The target in this talk is a BON domain-containing protein from Sphingobacteriaceae.

Target sequence: MGLFDQVNKAVVNQQQQNNYGDVLKKAGINIPNLWVQDVDGTLTIAGTVPDMQTAEKAVAALKSQPGVVNVFNLLEMEDLTSKNIKMKVITQSSNLNIRKGPGTDYEIVGKAKHESQVQLIKKMYNDWYYVRTEDGVEGFSSANYLQGI

Starting binder sequence: EREREREREREKERVLKEIYKALEEVIEEIRELYRAGSLSEEELLNAKNALGFAAHKYVVEISKKGDKDLYKYLTEKLQAFFSQPYSEWKKALQ

Computed backbone of the complex, before any changes:
Amino acid sequence: MGLFDQVNKAVVNQQQQNNYGDVLKKAGINIPNLWVQDVDGTLTIAGTVPDMQTAEKAVAALKSQPGVVNVFNLLEMEDLTSKNIKMKVITQSSNLNIRKGPGTDYEIVGKAKHESQVQLIKKMYNDWYYVRTEDGVEGFSSANYLQGI
Amino acid sequence: EREREREREREKERVLKEIYKALEEVIEEIRELYRAGSLSEEELLNAKNALGFAAHKYVVEISKKGDKDLYKYLTEKLQAFFSQPYSEWKKALQ
Repeated sequence: MGLFDQVNKAVVNQQQQNNYGDVLKKAGINIPNLWVQDVDGTLTIAGTVPDMQTAEKAVAALKSQPGVVNVFNLLEMEDLTSKNIKMKVITQSSNLNIRKGPGTDYEIVGKAKHESQVQLIKKMYNDWYYVRTEDGVEGFSSANYLQGI
Repeated sequence: EREREREREREKERVLKEIYKALEEVIEEIRELYRAGSLSEEELLNAKNALGFAAHKYVVEISKKGDKDLYKYLTEKLQAFFSQPYSEWKKALQ
């Protein structure tokens, strides 16, 4: 319906990307593959960032611009696989659920053993990390139960 | 009062479900193209971003009647949806 029409007409405005790209660069933020659309002061932003803090800084910088009412954040976190970052499961005694999505309402697809290590793949919003367990299960887990080594 | 609040909750959920239904149709089309080898990884990312742009623009349009509660509800749910890997989108659309 209306959504199909919007997808078919989705066009990234090059001038908007240049203008908002300059705002971000002036704030010390470089976003490869930056996409920005401005609909009556409501922005949508996409691209790749190293972590949630960078995404939050980018959103804040855009929100500070005149005429910006809101920012819909589609920024994706960098894939960290090549950095081989390990984290320890710091649950009190239980194994840590690994889920299909970043929330407790998503299906559990596996578990990471108490005190085992997982590999950090991506940092996500809402304190959910995408990880790979020692036995090869990939999925989302709460960052509250993970500690950097 | 409580009945009116429950009616608003059901209406917001109904609107969200309609949006998810439309997303599923597009996602299946994107998935078919990707599995057939017709999309590079860059093109897949571009398609995901275009879908997010379209969804947000649609929410802005249907919320222009001044329903800030509806706008906030829908954008929060959609932002959570688009923050997950593409492979997990389909589950959220059930």

Every structure and every outcome I describe was computed from models, not measured at the bench, so take each statement about binding as a prediction.

The first mutant carried one change, tyrosine 71 to serine. The verdict on it was reduced predicted binding. Tyr71 sat on the binder's third helix, where its ring lay against the target's Thr42 and Asn70, and it also hydrogen-bonded to Asn70. Serine is much smaller and has no ring, so it probably could not cover the same patch. The model did not settle on a placement for this mutant that could be trusted, so we can't list new contacts. The starting design remained the best design so far.

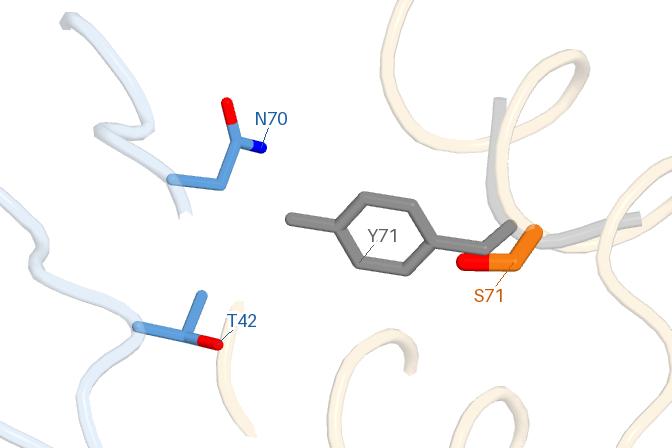
Close-up of tyrosine 71 to serine, laid onto the earlier design's pose, with the old side chain in gray, the new one in orange and the target's Thr42 and Asn70 in blue. Only one of the repeated predictions is pictured each time, with dashes for its possible hydrogen bonds; some don't hold up in repeat predictions, and the text doesn't count them.

Next, a change was made to the binder's second helix: histidine 56 to tryptophan. The predicted outcome for binding was a decline. His56 had been touching the target's Thr42 and Phe72 and hydrogen-bonding to Thr44. Tryptophan is aromatic too, but it is considerably bulkier, and my inference is that this spot had no room for the extra size. Again the modelled complex was too uncertain to read contacts from. We stayed with the starting design.

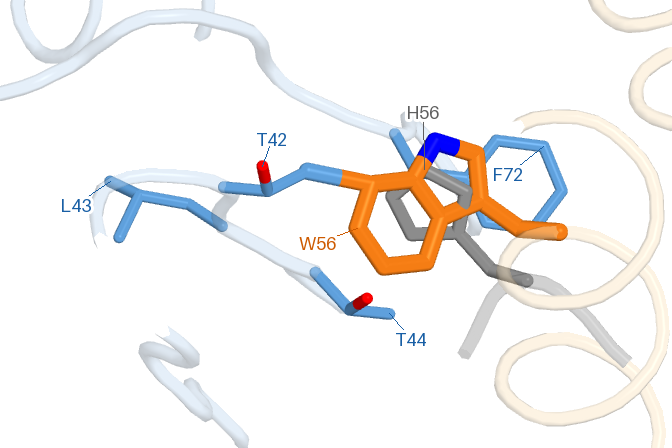
Close-up of histidine 56 to tryptophan, with the target's Thr42, Leu43, Thr44 and Phe72 drawn.

The third mutant made two changes together: glutamate 25 to aspartate on the first helix, and glutamate 61 to asparagine on the second. The predicted binding outlook was likely neutral. That fits the contacts. Glu25 had no lasting contact with the target, and neither did the aspartate that replaced it. Glu61 had only grazed the target's Gln6, and asparagine lost even that. Small changes at positions that do little at the interface would be expected to matter little. The pair was not carried forward.

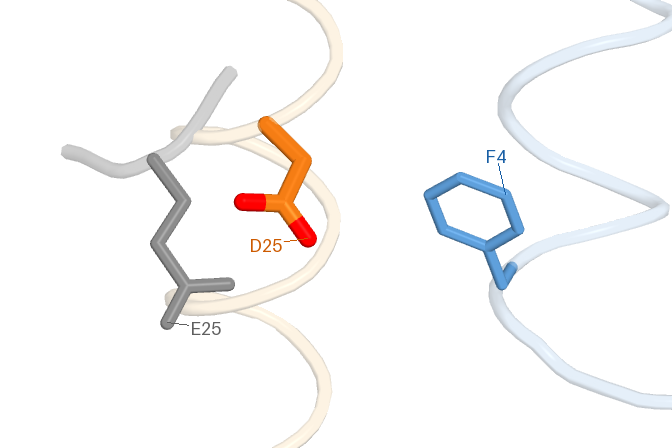
Close-up of glutamate 25 to aspartate, with the target's Phe4 drawn.

Then came alanine 55 to tyrosine, on the second helix. This mutant showed reduced predicted binding to the target. Ala55 was a small residue lightly touching the target's Leu3. Tyrosine puts a large ring where there had been a single methyl group, and the likely problem is crowding. No dependable arrangement came out of the model, so that stays an inference. The best design so far did not change.

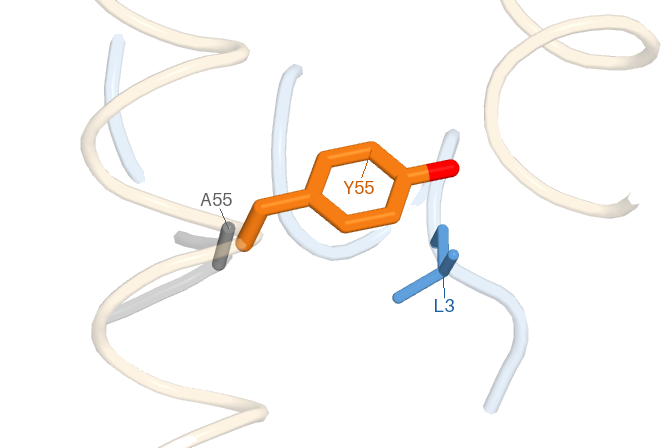
Close-up of alanine 55 to tyrosine, with the target's Leu3 drawn.

With isoleucine 19 to threonine, on the first helix, the overall complex seemed more loosely bound in the prediction. Ile19 had only a faint contact with the target's Leu3, so the lost contact alone hardly accounts for the result. Threonine is smaller and more polar than isoleucine, which may have weakened a greasy region, but the contacts don't show where. The mutant's own placement was unreliable. The starting design was kept once more.

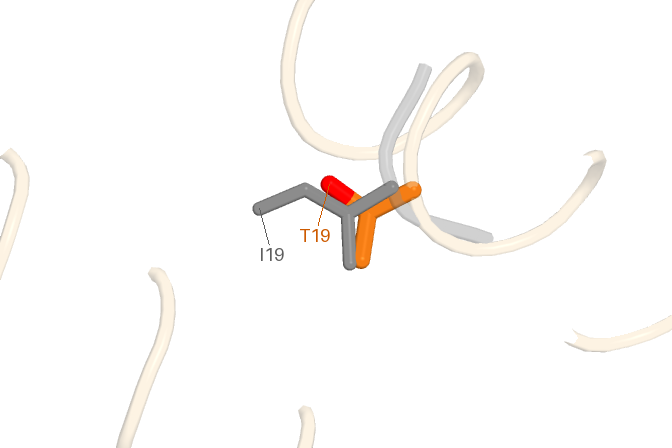
Close-up of isoleucine 19 to threonine, where no target residue is close enough to be drawn.

The next change was lysine 48 to glutamate, on the second helix. The verdict on it was reduced binding, again as a prediction. Here the chemistry is easier to follow. Lys48 is positively charged and had formed a salt bridge with the target's Glu76. Glutamate reverses that charge and would set negative against negative, so repulsion is a reasonable explanation. The model offered no trustworthy pose for the mutant. Lysine stayed in the best design so far.

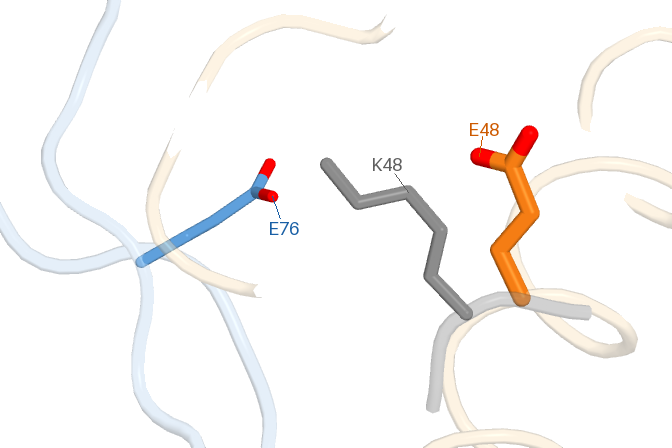
Close-up of lysine 48 to glutamate, with the target's Glu76 drawn.

Two changes were then made to the binder at once: valine 26 to alanine on the first helix, and tyrosine 71 to glutamine on the third. The predicted outcome for binding was no real change. Alanine 26 still touched the target's Phe4, as valine had. Glutamine 71 lost everything the tyrosine had held, both the packing on Thr42 and Asn70 and the hydrogen bond. The whole pose shifted as well: the binder's Lys91 gained a salt bridge with the target's Glu138, while the binder's Phe53 let go of Ala46. The new salt bridge may have made up for some of the loss, but with two changes and a moved pose we can't assign shares. It does warn us that losing Tyr71's contacts need not be costly in every setting. This mutant was set aside too.

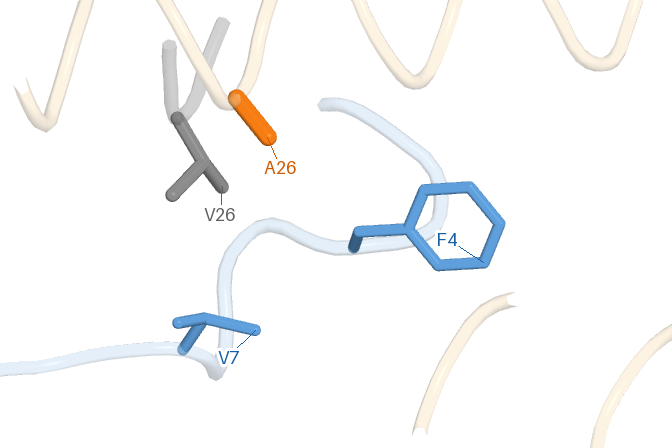
Close-up of valine 26 to alanine, with the target's Phe4 and Val7 drawn.

For glutamate 88 to threonine, on the fourth helix, the predicted binding outlook was likely neutral. Glu88 had no steady partner on the target, and threonine managed only a slight touch on Tyr130. A charge was swapped for a small polar group where little was happening, so a flat result is no surprise. The best design so far still had its glutamate.

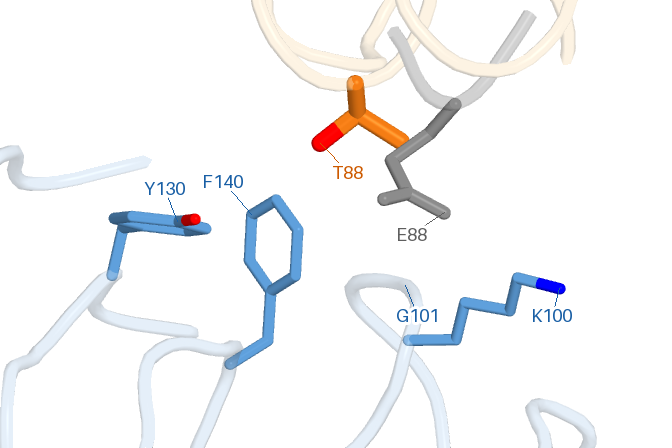
Close-up of glutamate 88 to threonine, with the target's Lys100, Gly101, Tyr130 and Phe140 drawn.

We came back to the third helix with tyrosine 71 to phenylalanine. This mutant showed reduced predicted binding to the target. It makes a useful comparison, because phenylalanine keeps the ring and drops only the hydroxyl. Without that hydroxyl it cannot make the tyrosine's side-chain hydrogen bond to the target's Asn70, and that may be what hurt. Serine, which has a hydroxyl but no ring, had also done worse. Both results favor the complete tyrosine in this pose, although the glutamine mutant, with its shifted pose and second change, keeps the case from being closed. No reliable placement was found for phenylalanine, and the best design so far kept Tyr71.

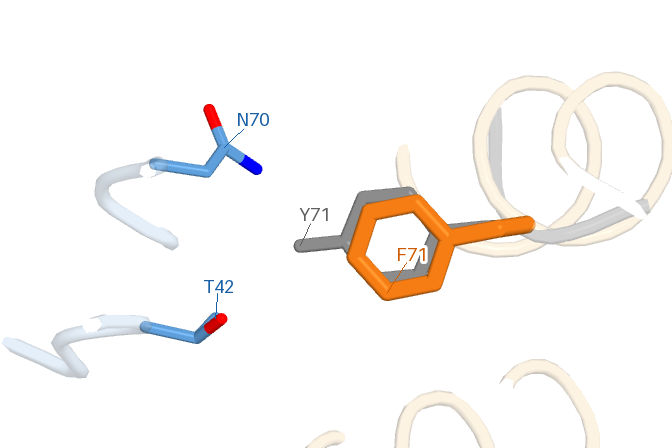
Close-up of tyrosine 71 to phenylalanine, laid onto the earlier design's pose, with the target's Thr42 and Asn70 drawn.

With tyrosine 58 to tryptophan, on the second helix, the overall complex seemed just as tightly bound, by prediction. Tyr58 had merely brushed the target's Gln6. The larger tryptophan reached Leu3, and its neighbors joined in: the binder's Val26 and Leu51 both touched Leu3, and Leu51 also touched Val7. So there were more greasy contacts and no predicted gain. The contacts don't explain why, and they remind us that adding contacts is not the same as adding affinity. The starting design was still the one to beat.

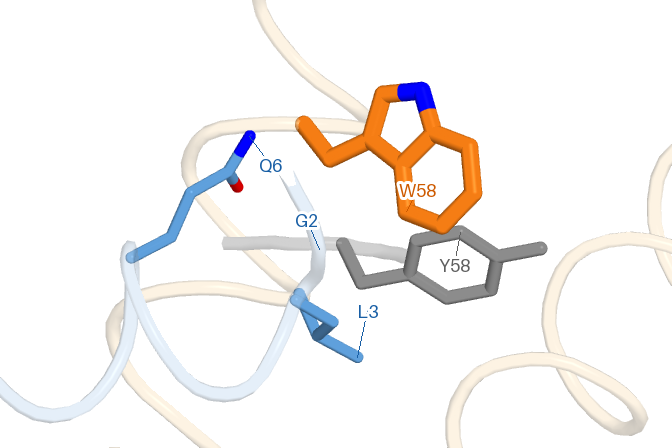
Close-up of tyrosine 58 to tryptophan, with the target's Gly2, Leu3 and Gln6 drawn.

Next was phenylalanine 82 to serine, on the third helix. The verdict on it was reduced predicted binding. Phe82 had rested against the target's Leu74, one oily side chain against another. Serine is small and polar, so it likely gave up that contact with nothing to replace it. The mutant's pose was too doubtful to check this directly. Phe82 stayed.

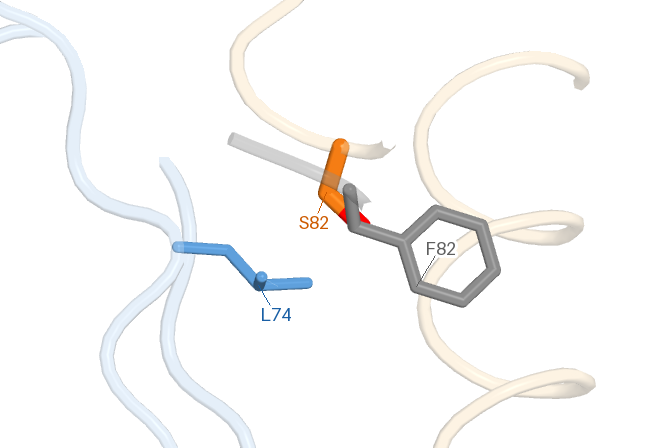
Close-up of phenylalanine 82 to serine, with the target's Leu74 drawn.

Another pair of changes was made to the binder: glutamate 25 to tryptophan on the first helix, and glycine 52 to valine on the second. The predicted outcome for binding was a decline. Glu25 had no steady contact, and we saw that aspartate there, alongside another change, made little difference. Gly52 lay lightly against the target's Phe72 and Leu74. Both replacements are bulkier, and added bulk at either place could have disturbed the fit. Since they were made together and the model gave no firm pose, neither can be singled out. The best design so far remained the starting one.

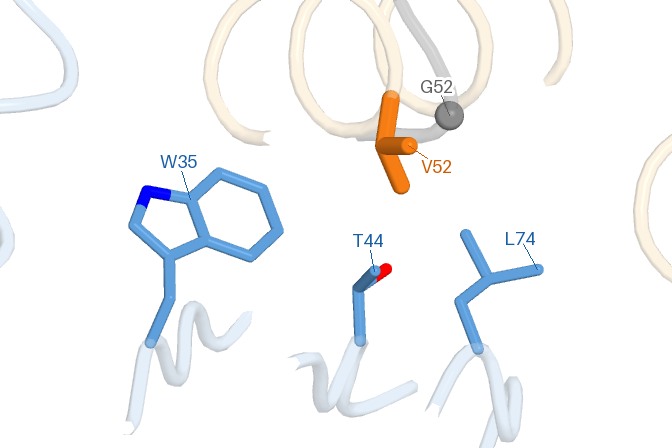
Close-up of glycine 52 to valine, with the target's Trp35, Thr44 and Leu74 drawn.

For asparagine 49 to arginine, on the second helix, the predicted binding outlook was likely positive. Asn49 had been packed against the target's Trp35 and Ala46. Arginine kept both of those contacts and added a hydrogen bond to the backbone of Asn33. Nearby, the binder's Phe53 also picked up Ile45. Arginine is longer and can hydrogen-bond while its chain packs, which plausibly accounts for the gain. This mutant became the best design so far, and the later changes were built on it.

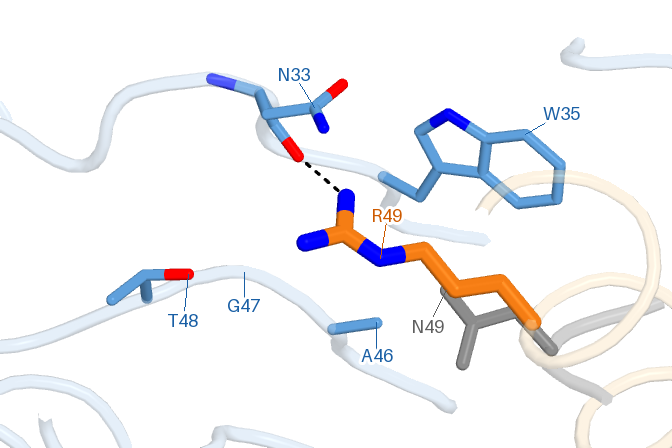
Close-up of asparagine 49 to arginine, with the target's Asn33, Trp35, Ala46, Gly47 and Thr48 drawn.

On that background, two changes were made together: phenylalanine 53 to alanine on the second helix, and lysine 91 to arginine on the fourth. The mutant showed much improved predicted binding to the target, a large step. The contact list would not have led you to expect it. Phe53 had touched seven target residues, Trp35, Val36, Gln37, Thr44, Ile45, Ala46 and Leu74, and alanine kept only Trp35, Gln37 and Thr44. Lys91 had a salt bridge with Glu138, and arginine had no steady contact in its place. The binder's Asn46 also lost Trp35, and Tyr71 lost its hydrogen bond to Asn70.

What came with those losses was a shift in the pose. The binder's His56 now hydrogen-bonded to the backbone of Leu43 and packed on Asn70 and Val71. Perhaps the smaller alanine let the binder settle differently, but that is an inference, and the two changes were never separated. Both were carried forward in the new best design so far.

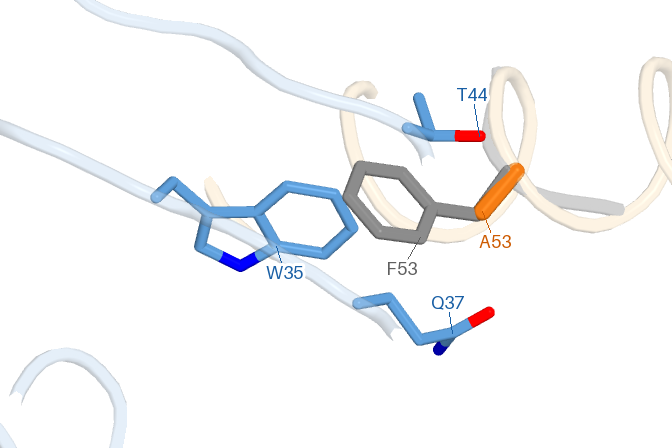
Close-up of phenylalanine 53 to alanine, with the old binder laid onto the new pose and the target's Trp35, Gln37 and Thr44 drawn.

With glutamine 79 to arginine, on the third helix, the overall complex seemed more tightly bound in the prediction. Gln79 had hydrogen-bonded to the backbone of the target's Asn73 and packed on Tyr125. Arginine kept both and also packed on Asn73 itself, which its longer side chain could help explain. Close by, the binder's Glu76 gained packing and a hydrogen bond with Tyr125, and Lys77 reached Tyr106. There were losses as well: Ala53 let go of Gln37, and His56 lost Thr42 and its bond to the Leu43 backbone. On balance the prediction favored the mutant, and it replaced the previous best.

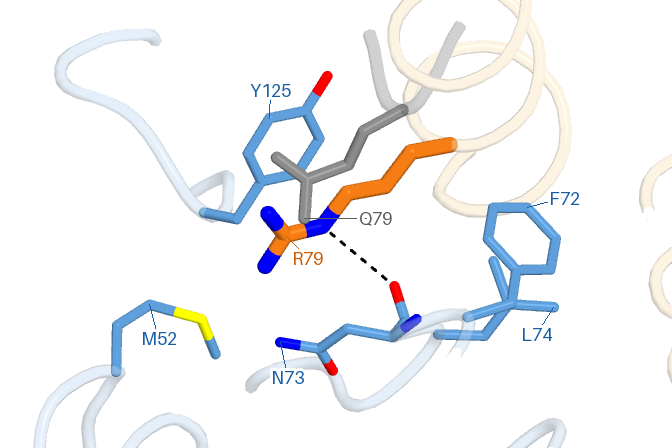
Close-up of glutamine 79 to arginine, with the target's Met52, Phe72, Asn73, Leu74 and Tyr125 drawn.

That last mutant was the overall best, and it was predicted to bind far better than the starting design. It carried four changes: asparagine 49 to arginine, phenylalanine 53 to alanine, glutamine 79 to arginine and lysine 91 to arginine.

Final binder sequence: EREREREREREKERVLKEIYKALEEVIEEIRELYRAGSLSEEELLNAKRALGAAAHKYVVEISKKGDKDLYKYLTEKLRAFFSQPYSEWKRALQ

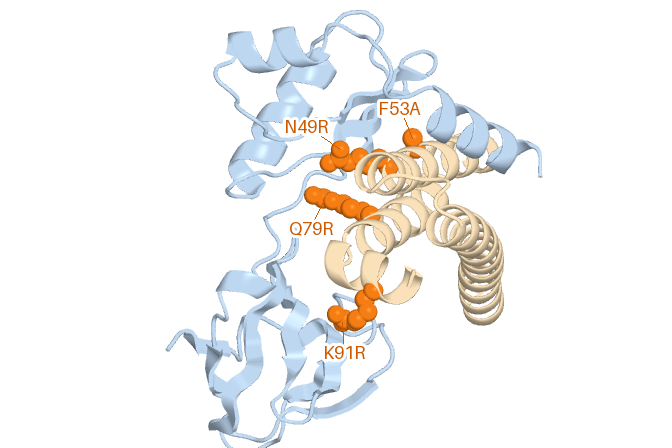
The whole final complex, with the target in pale blue, the binder in pale orange and the side chains that differ from the start shown as orange spheres.

So what did this target seem to want from a binder? The predictions favored long, positively charged side chains that could pack and hydrogen-bond at once. Arg49 did this at Trp35, Ala46 and the Asn33 backbone, and Arg79 did it at Asn73 and Tyr125. Around Arg79, the final model also had Glu76 bonded to Tyr125, and Lys77 paired with the target's Asp105 and touching Tyr106.

They favored keeping Phe82 against Leu74, where serine did worse. Near the target's Phe4 and Val7, the final binder offered small and medium greasy residues: Ala22, Leu23, Val26 and Leu51. The predictions gave no support for a large ring at position 55, or for tryptophan in place of His56. Position 53 favored alanine over phenylalanine, but only alongside the change at 91, so hold that lesson loosely. The same goes for Arg91, even though it paired with Glu138 in the final model.

Charge deserved respect. Glutamate at position 48, facing Glu76, was predicted to hurt, though the lysine's salt bridge was no longer among the main contacts at the end. Tyrosine 71 beat serine and phenylalanine in the starting pose, but its contacts had also dropped out of the final interface, so its value probably depended on the pose. Positions 25, 61 and 88 tolerated modest changes, and the predictions gave little reason to spend effort there.